# Nanobody mutations against a DUF3144 domain-containing protein

The target is a DUF3144 domain-containing protein from Actinomycetota.

Target sequence: MPDGFLAKTQAEVALDLVTNYLQFAGEAESTRYRDAGAYLDLYAKAYRLILEIADMDKEKPQTGFKP

Starting nanobody, numbered sequentially along the chain: QVQLVESGGGLVQAGGSLRLSCAVSGRTSSLVFMGWFRQAPGKEREFVATIITFPDKPLYADSVKGRFTISRDTAKNMVFLQMNSLKIEDTALYYCAVSTDLRIRNYDDPERYAYWGQGTQVTVSS

Folding the sequences together gives this model.
Amino acid sequence: MPDGFLAKTQAEVALDLVTNYLQFAGEAESTRYRDAGAYLDLYAKAYRLILEIADMDKEKPQTGFKP
Amino acid sequence: QVQLVESGGGLVQAGGSLRLSCAVSGRTSSLVFMGWFRQAPGKEREFVATIITFPDKPLYADSVKGRFTISRDTAKNMVFLQMNSLKIEDTALYYCAVSTDLRIRNYDDPERYAYWGQGTQVTVSS
Repeated sequence: MPDGFLAKTQAEVALDLVTNYLQFAGEAESTRYRDAGAYLDLYAKAYRLILEIADMDKEKPQTGFKP
Repeated sequence: QVQLVESGGGLVQAGGSLRLSCAVSGRTSSLVFMGWFRQAPGKEREFVATIITFPDKPLYADSVKGRFTISRDTAKNMVFLQMNSLKIEDTALYYCAVSTDLRIRNYDDPERYAYWGQGTQVTVSS
């Protein structure tokens, strides 16, 4: 492994987003998401959002191989 | 890229109501926040309300809680601000703004919002 470098997968970033939201939103909101179905729906929305943002960032300069 | 067009501003008496609309076009599926800011003459831009898109959770500035309601129509890419019980101090240029910033706690920071409309004027008279 390269020294000092740790990359997160998109799935891990989505989990971080969900965790941060529930911590931010407080106990009443977090209690709603003790239900497994509700939690997984939230995760799926977060994951889709992460994928859309990642796709937005795929601006490609001219490829150097065959412009 | 995302473009925003506000409408619905105008002149209204104190105690009255207005509904602002924002049409959002372009790459809307990447948006984390969709919200409203306002700026009165001689003052800095102030947070009003926003929606966190991934559980569709509204958040409000304390000064507007109970009077303003933010909502959206996801199918039409519209964001609305229903303003009730308007006060003279609500007079301002109202901006629609959207963000792709994943830092949820920064929902009220205008520097985290990447795309802005041109604003719609709300004037509340006595």

All structures and binding effects described here are computed predictions, not measurements.

## 1. I104Y and R105Y

Engineered into the starting nanobody, which is the first template, the I104Y and R105Y mutations greatly loosen predicted binding. In the binder's CDR3, Ile104 rests against target Leu17 and Phe24, while Arg105 only grazes Phe24. The candidate cannot be placed reliably on the target. Tyrosine may be too bulky at 104, but the two mutations are not tested separately.

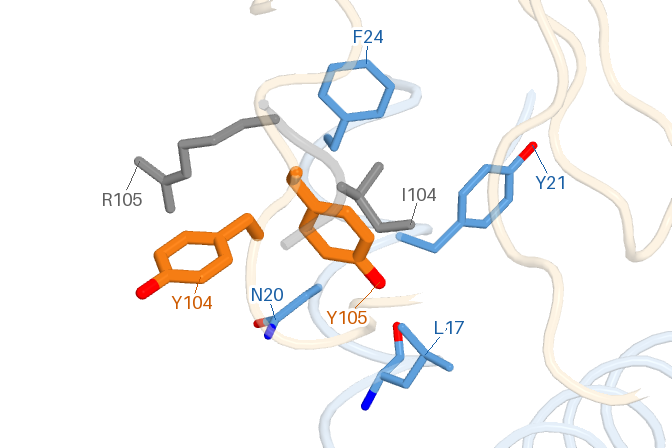
I104Y and R105Y overlaid on the template's pose near target Leu17 and Phe24, with old side chains gray, new ones orange and target residues blue. The close-ups each come from a single predicted structure, whose polar contacts are dashed; the text follows the consensus of the predictions, so the two can differ.

## 2. P55N and L102S

Status of P55N with L102S: predicted affinity is sharply diminished versus the template. The binder's Pro55, in CDR2, touches target Tyr21 and Leu42, and its Leu102, in CDR3, sits among target Leu17, Ile50 and Ile53. No dependable pose emerges for the candidate. Both replacements are polar, so they plausibly cover these hydrophobic surfaces poorly.

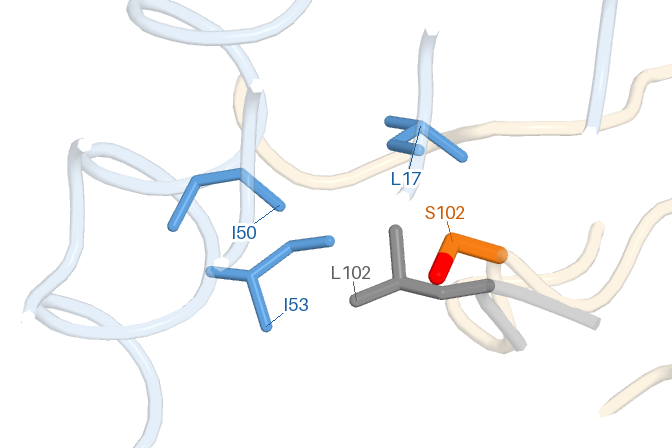
L102S overlaid on the template's pose beside target Leu17, Ile50 and Ile53.

## 3. I104V, R105T and Y107I

Here I104V, R105T and Y107I are examined. Modelled binding is greatly diminished by them. All three CDR3 positions border target Phe24 in the template, and each receives a smaller, beta-branched side chain. This may leave the target's ring uncovered, although the candidate's placement is too uncertain to show it.

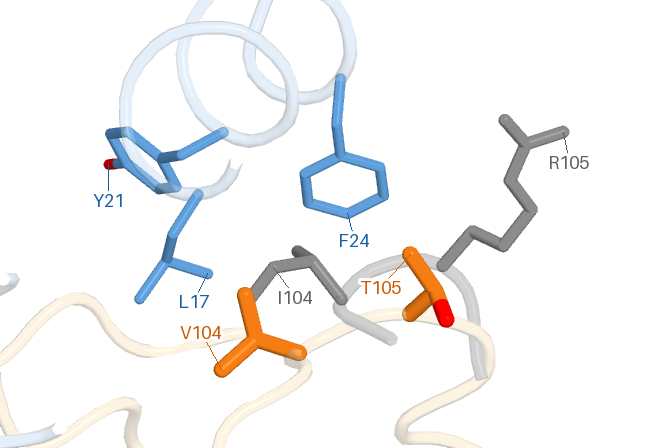
I104V and R105T overlaid on the template's pose near target Leu17, Tyr21 and Phe24.

## 4. R27L and F54P

Against the template, R27L with F54P is predicted to lose on binding. Binder Arg27, in CDR1, forms a salt bridge with target Asp55 and touches Met56. Binder Phe54, in CDR2, nestles among target Leu17, Tyr21, Leu42, Lys45, Ala46 and Leu49. The new contacts are unresolved, but leucine carries no charge and proline lacks the reach of a phenyl ring, so either could contribute.

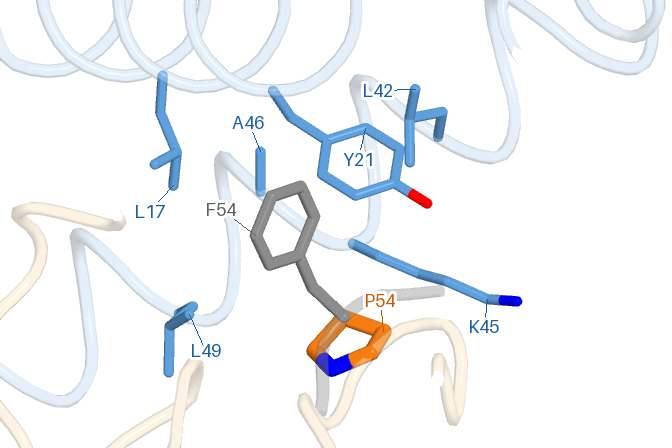
F54P overlaid on the template's pose among target Leu17, Tyr21, Leu42 and Leu49.

## 5. S29R and K57Y

Annotation for S29R with K57Y: predicted to enhance affinity. In CDR1, Ser29's hydrogen bond to target Glu52 gives way to a salt bridge from Arg29, despite the like charge of target Arg48 nearby. In CDR2, Tyr57 gives up the lysine's salt bridge to target Glu29 and lies against target Tyr21, Ala25 and Glu29. The gain could come from the new charge pair or the broader packing. Both mutations enter the template.

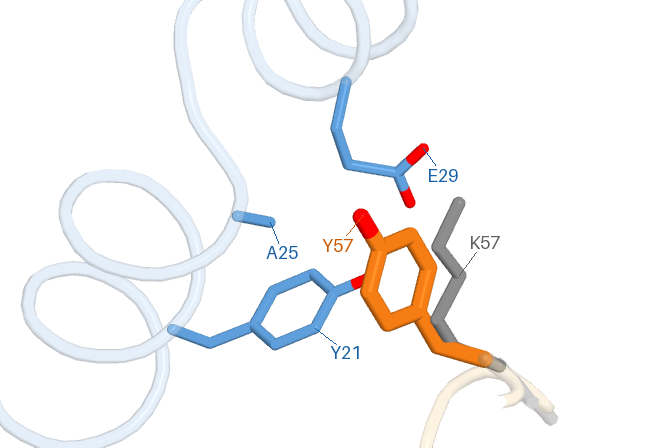
K57Y beside target Tyr21, Ala25 and Glu29.

## 6. V32G, F54R and P55V

Engineered into the new template, V32G, F54R and P55V loosen predicted binding severely. Binder Val32, in CDR1, normally meets target Leu49, while the binder's Phe54 and Pro55 share target Tyr21 and Leu42. The candidate has no well-defined placement. Glycine removes a packing side chain and arginine brings charge to a largely nonpolar pocket, both plausible costs.

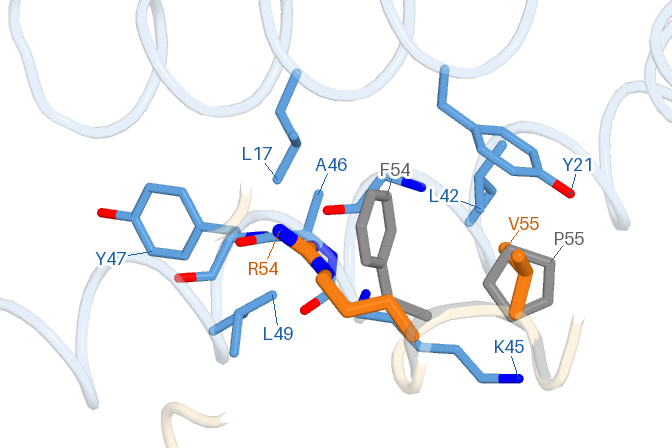
F54R and P55V overlaid on the template's pose near target Leu17, Tyr21, Leu42 and Lys45.

## 7. V32L, L59Y and Y115F

Here V32L, L59Y and Y115F are examined. Computed binding falls steeply. In the template, binder Val32 contacts target Leu49, Leu59 in CDR2 contacts target Phe24, and Tyr115 in CDR3 contacts target Met56. The larger side chains at 32 and 59 may crowd the interface, but there is no trustworthy pose to confirm this.

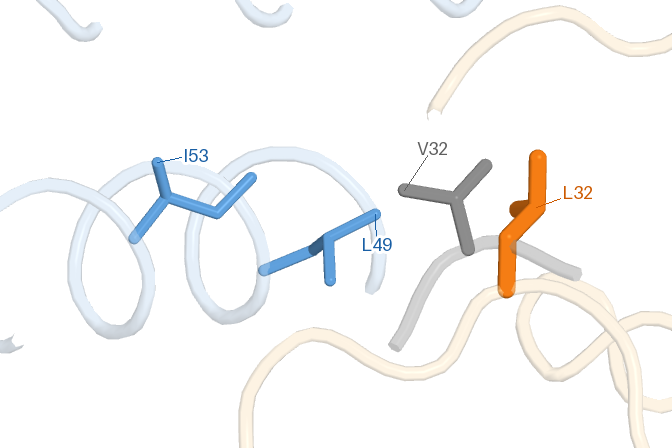
V32L beside target Leu49 and Ile53.

## 8. N106K

Against the template, N106K is predicted to win on binding. Neither asparagine nor lysine at this CDR3 position keeps a steady contact with the target, though nearby binder Ile104 gains one with target Asn20. The contacts do not really explain the result, which might reflect loop shape or overall charge. Lys106 is carried forward.

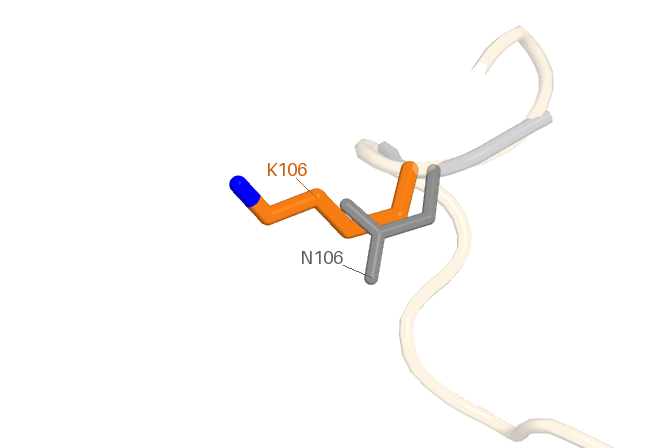
N106K, with no target residue close enough to be drawn.

## 9. F54Y, L102F and I104V

Annotation for F54Y, L102F and I104V: predicted to reduce affinity strongly. The template's Phe54 and Leu102 converge on target Leu17, and its Ile104 lies along target Asn20, Tyr21 and Phe24. The candidate finds no reliable pose. Although the changes look conservative, an extra hydroxyl and a bulkier ring may fit poorly in closely packed nonpolar sites.

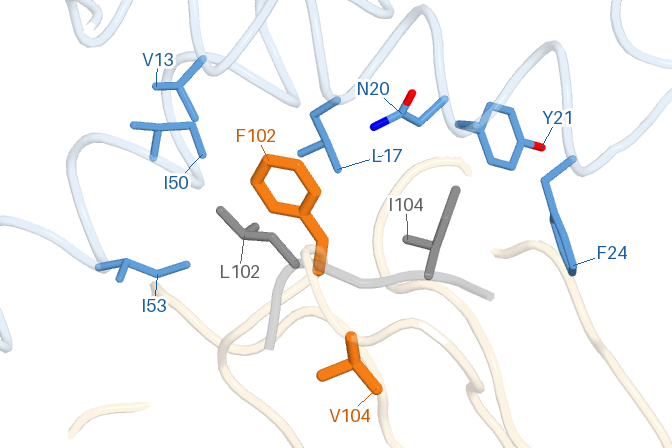
L102F and I104V overlaid on the template's pose near target Leu17, Phe24, Ile50 and Ile53.

## 10. F54W and L102F

Engineered into the template, F54W and L102F greatly loosen modelled binding. Both enlarge binder side chains that already press on target Leu17, and the resulting complex is too uncertain to yield contacts. Since both positions stay hydrophobic, size or shape is the likelier problem.

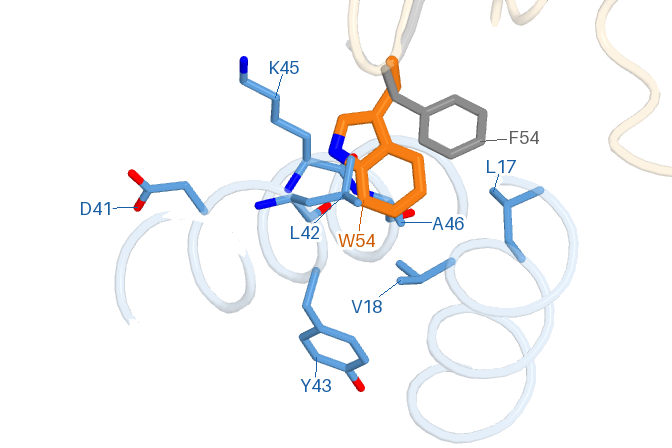
F54W overlaid on the template's pose near target Leu17, Leu42, Lys45 and Ala46.

## 11. R29G, P55T and Y57H

Status of R29G, P55T and Y57H: predicted affinity is improved over the template. Binder Gly29 loses the salt bridge to target Glu52. Binder Thr55 drops proline's contact with target Leu42 but hydrogen-bonds to target Tyr21, and binder His57 keeps only Tyr21 of the tyrosine's partners.

Elsewhere, the binder's Phe54 trades target Ala46 for Leu42, its Ile104 trades target Asn20 for Leu17, and its Ile52 leaves target Phe24. A better fit around target Tyr21 may outweigh the lost charge pair. All three mutations join the template.

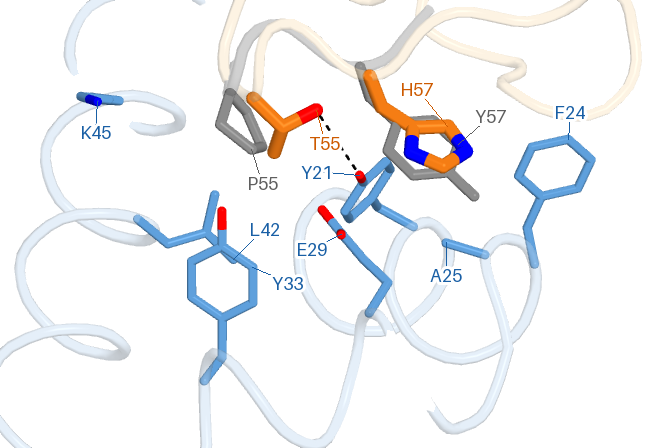
P55T and Y57H near target Tyr21, Ala25, Glu29 and Leu42.

## 12. Y107F

Here Y107F is examined. Predicted binding is essentially unaffected by it. Either ring at this CDR3 position leans on target Phe24, which suggests that the hydroxyl adds little. The template keeps Tyr107.

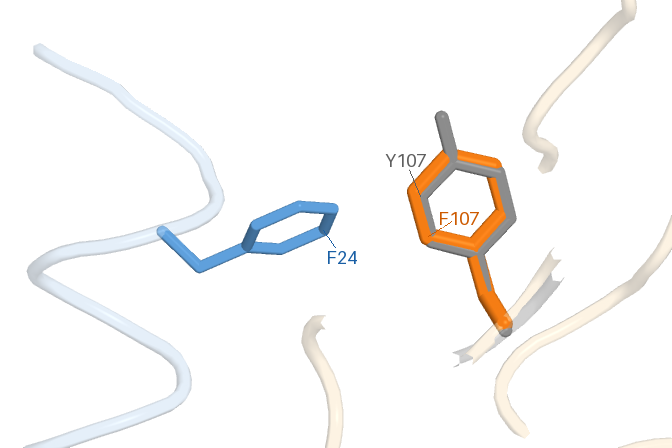
Y107F beside target Phe24.

## 13. G29R and T55A

Against the template, G29R with T55A is expected to win on binding. Binder Arg29 restores the salt bridge to target Glu52. Binder Ala55 still touches target Tyr21, and although threonine's hydrogen bond is gone, binder His57 now supplies one to the same residue. The binder's Phe54 also gains target Lys45 and Ala46, while its Ser30 loses target Met56. The charge pair, a snugger CDR2 or both may be responsible. This candidate becomes the template.

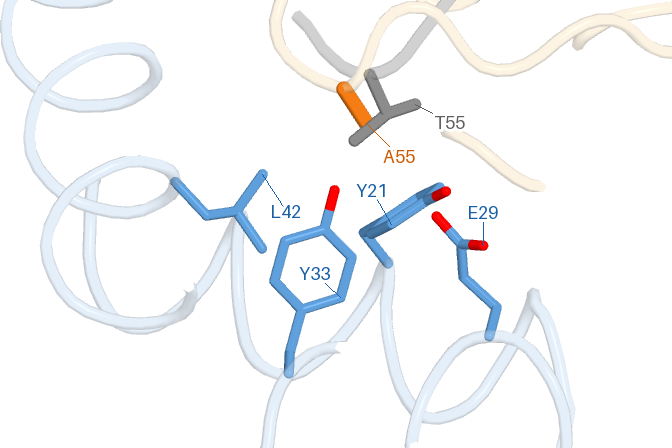
T55A near target Tyr21, Glu29, Tyr33 and Leu42.

## 14. R29D, A55L and L102V

Annotation for R29D, A55L and L102V: strongly affinity-reducing in the prediction. With no credible pose, only the old contacts offer clues. In the binder, Asp29 would face the like charge of target Glu52, Leu55 might crowd target Tyr21, and the shorter Val102 might not reach target Leu17 and Ile50.

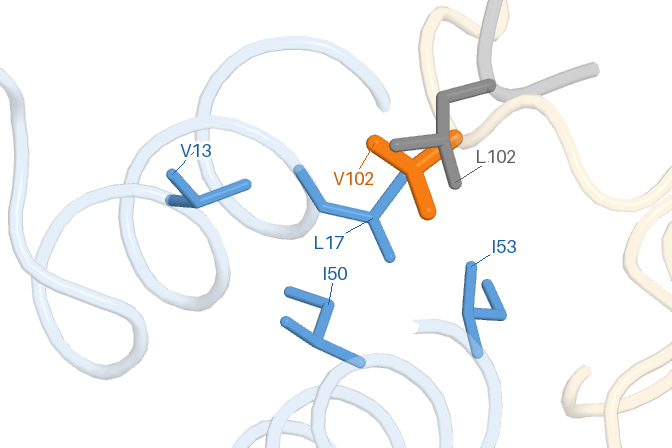
L102V near target Val13, Leu17, Ile50 and Ile53.

## 15. H57P

Engineered into the template, the H57P mutation drastically loosens predicted binding. Binder His57 both rests on and hydrogen-bonds to target Tyr21, whereas Pro57 does neither and touches target Glu29 instead. This single change points to the value of engaging Tyr21, although proline could also distort the CDR2 backbone.

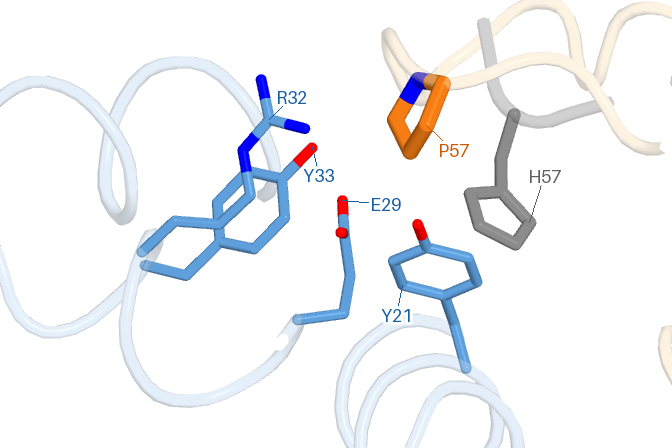
H57P near target Tyr21, Glu29, Arg32 and Tyr33.

## 16. R29Y and L31M

Status of R29Y with L31M: predicted affinity is roughly retained from the template. Binder Tyr29 stays against target Glu52 without a salt bridge, and binder position 31 only skims the target with either side chain. The binder's Arg27 and Ser30 gain hydrogen bonds to the backbone of target Asp55 and Glu52, respectively, which may compensate. Neither mutation is kept.

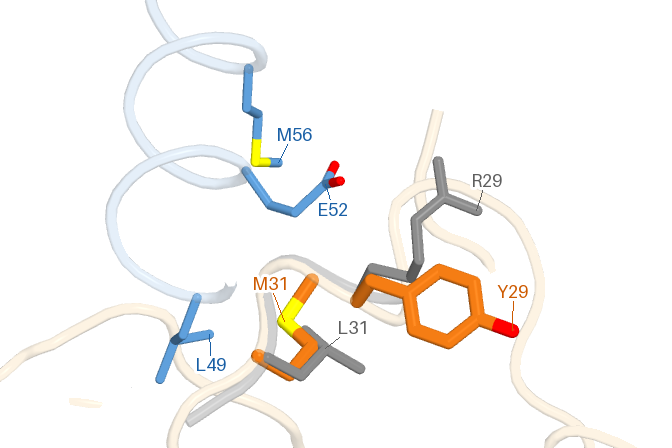
R29Y and L31M near target Leu49, Glu52 and Met56.

## 17. L102E

Here L102E is examined. Modelled binding is severely diminished by it. Binder Leu102 fits against target Leu17 and Ile50, where a carboxylate would have to shed water without finding a countercharge. The candidate cannot be positioned with confidence, but this lone mutation supports the need for a nonpolar side chain at 102.

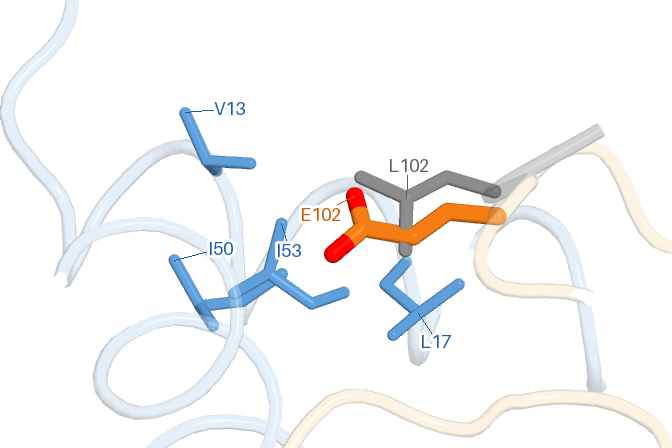
L102E overlaid on the template's pose near target Val13, Leu17, Ile50 and Ile53.

## 18. F54M and L102F

Against the template, F54M with L102F is predicted to lose heavily on binding. Binder Met54 stays in the pocket but lacks the ring's contacts with target Lys45 and Leu49. Binder Phe102 keeps target Leu17 and Ile50 and adds Val13, while binder His57 loses its hydrogen bond to target Tyr21. Flexible methionine may fill the pocket less well, or the added bulk at 102 may shift the binder.

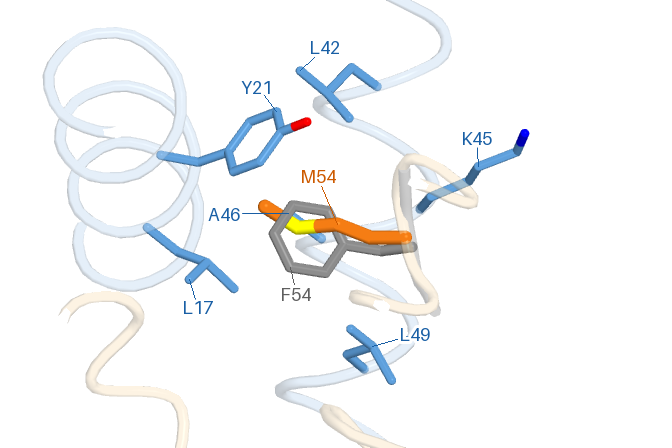
F54M among target Leu17, Tyr21, Leu42, Lys45, Ala46 and Leu49.

## 19. R27Y and L59D

Annotation for R27Y with L59D: predicted to reduce affinity greatly. The template's Arg27 forms salt bridges with target Glu52, Asp55 and Glu59. Tyrosine lies on the same patch and hydrogen-bonds to Glu52, but offers no positive charge. Binder Asp59 scarcely reaches target Phe24, which leucine covers. Either loss could explain the drop, and the template is unchanged.

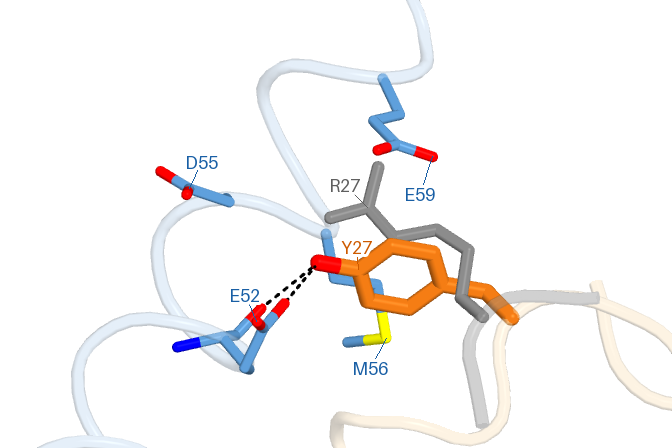
R27Y beside target Glu52, Asp55, Met56 and Glu59.

## The resulting design

Candidate 13 is the best overall, with far stronger predicted binding than the starting nanobody. Its net mutations are S29R, P55A, K57H and N106K.

Final sequence: QVQLVESGGGLVQAGGSLRLSCAVSGRTRSLVFMGWFRQAPGKEREFVATIITFADHPLYADSVKGRFTISRDTAKNMVFLQMNSLKIEDTALYYCAVSTDLRIRKYDDPERYAYWGQGTQVTVSS

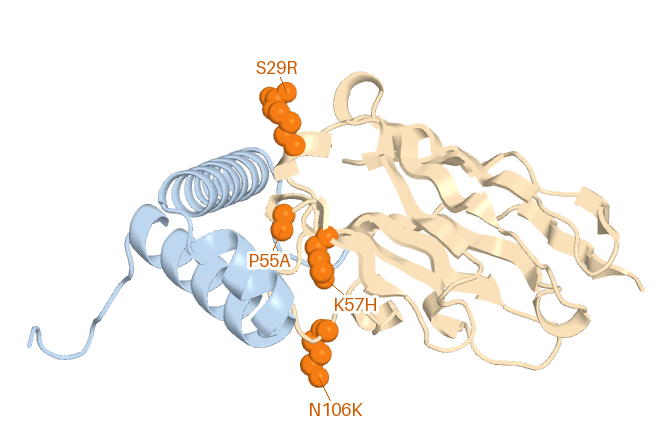
The whole final complex, with the target pale blue, the binder pale orange and side chains that differ from the start as orange spheres.

## What this target wants from a binder

The predictions favor a closely fitted hydrophobic core: binder Phe54 in the pocket formed by target Leu17, Tyr21, Leu42, Lys45, Ala46 and Leu49, and binder Leu102 against target Leu17 and Ile50. Every candidate that alters either position fares worse, though only L102E is tested alone. The favored designs also surround target Phe24 with binder Leu59, Ile104 and an aromatic ring at 107, either tyrosine or phenylalanine.

At target Tyr21, the predictions favor a small binder residue at 55 together with His57, which offers both packing and a hydrogen bond. At the target's acidic Glu52, Asp55 and Glu59, they favor binder Arg27, supported by Arg29 at a more tolerant position. Binder Lys106 helps for reasons the contacts leave open.

The clearest things to avoid, on these predictions, are a negative charge at binder position 102 and proline at 57. Combined mutations also argue against resizing the core side chains, reducing the cover on target Phe24 and removing the positive charge at binder position 27.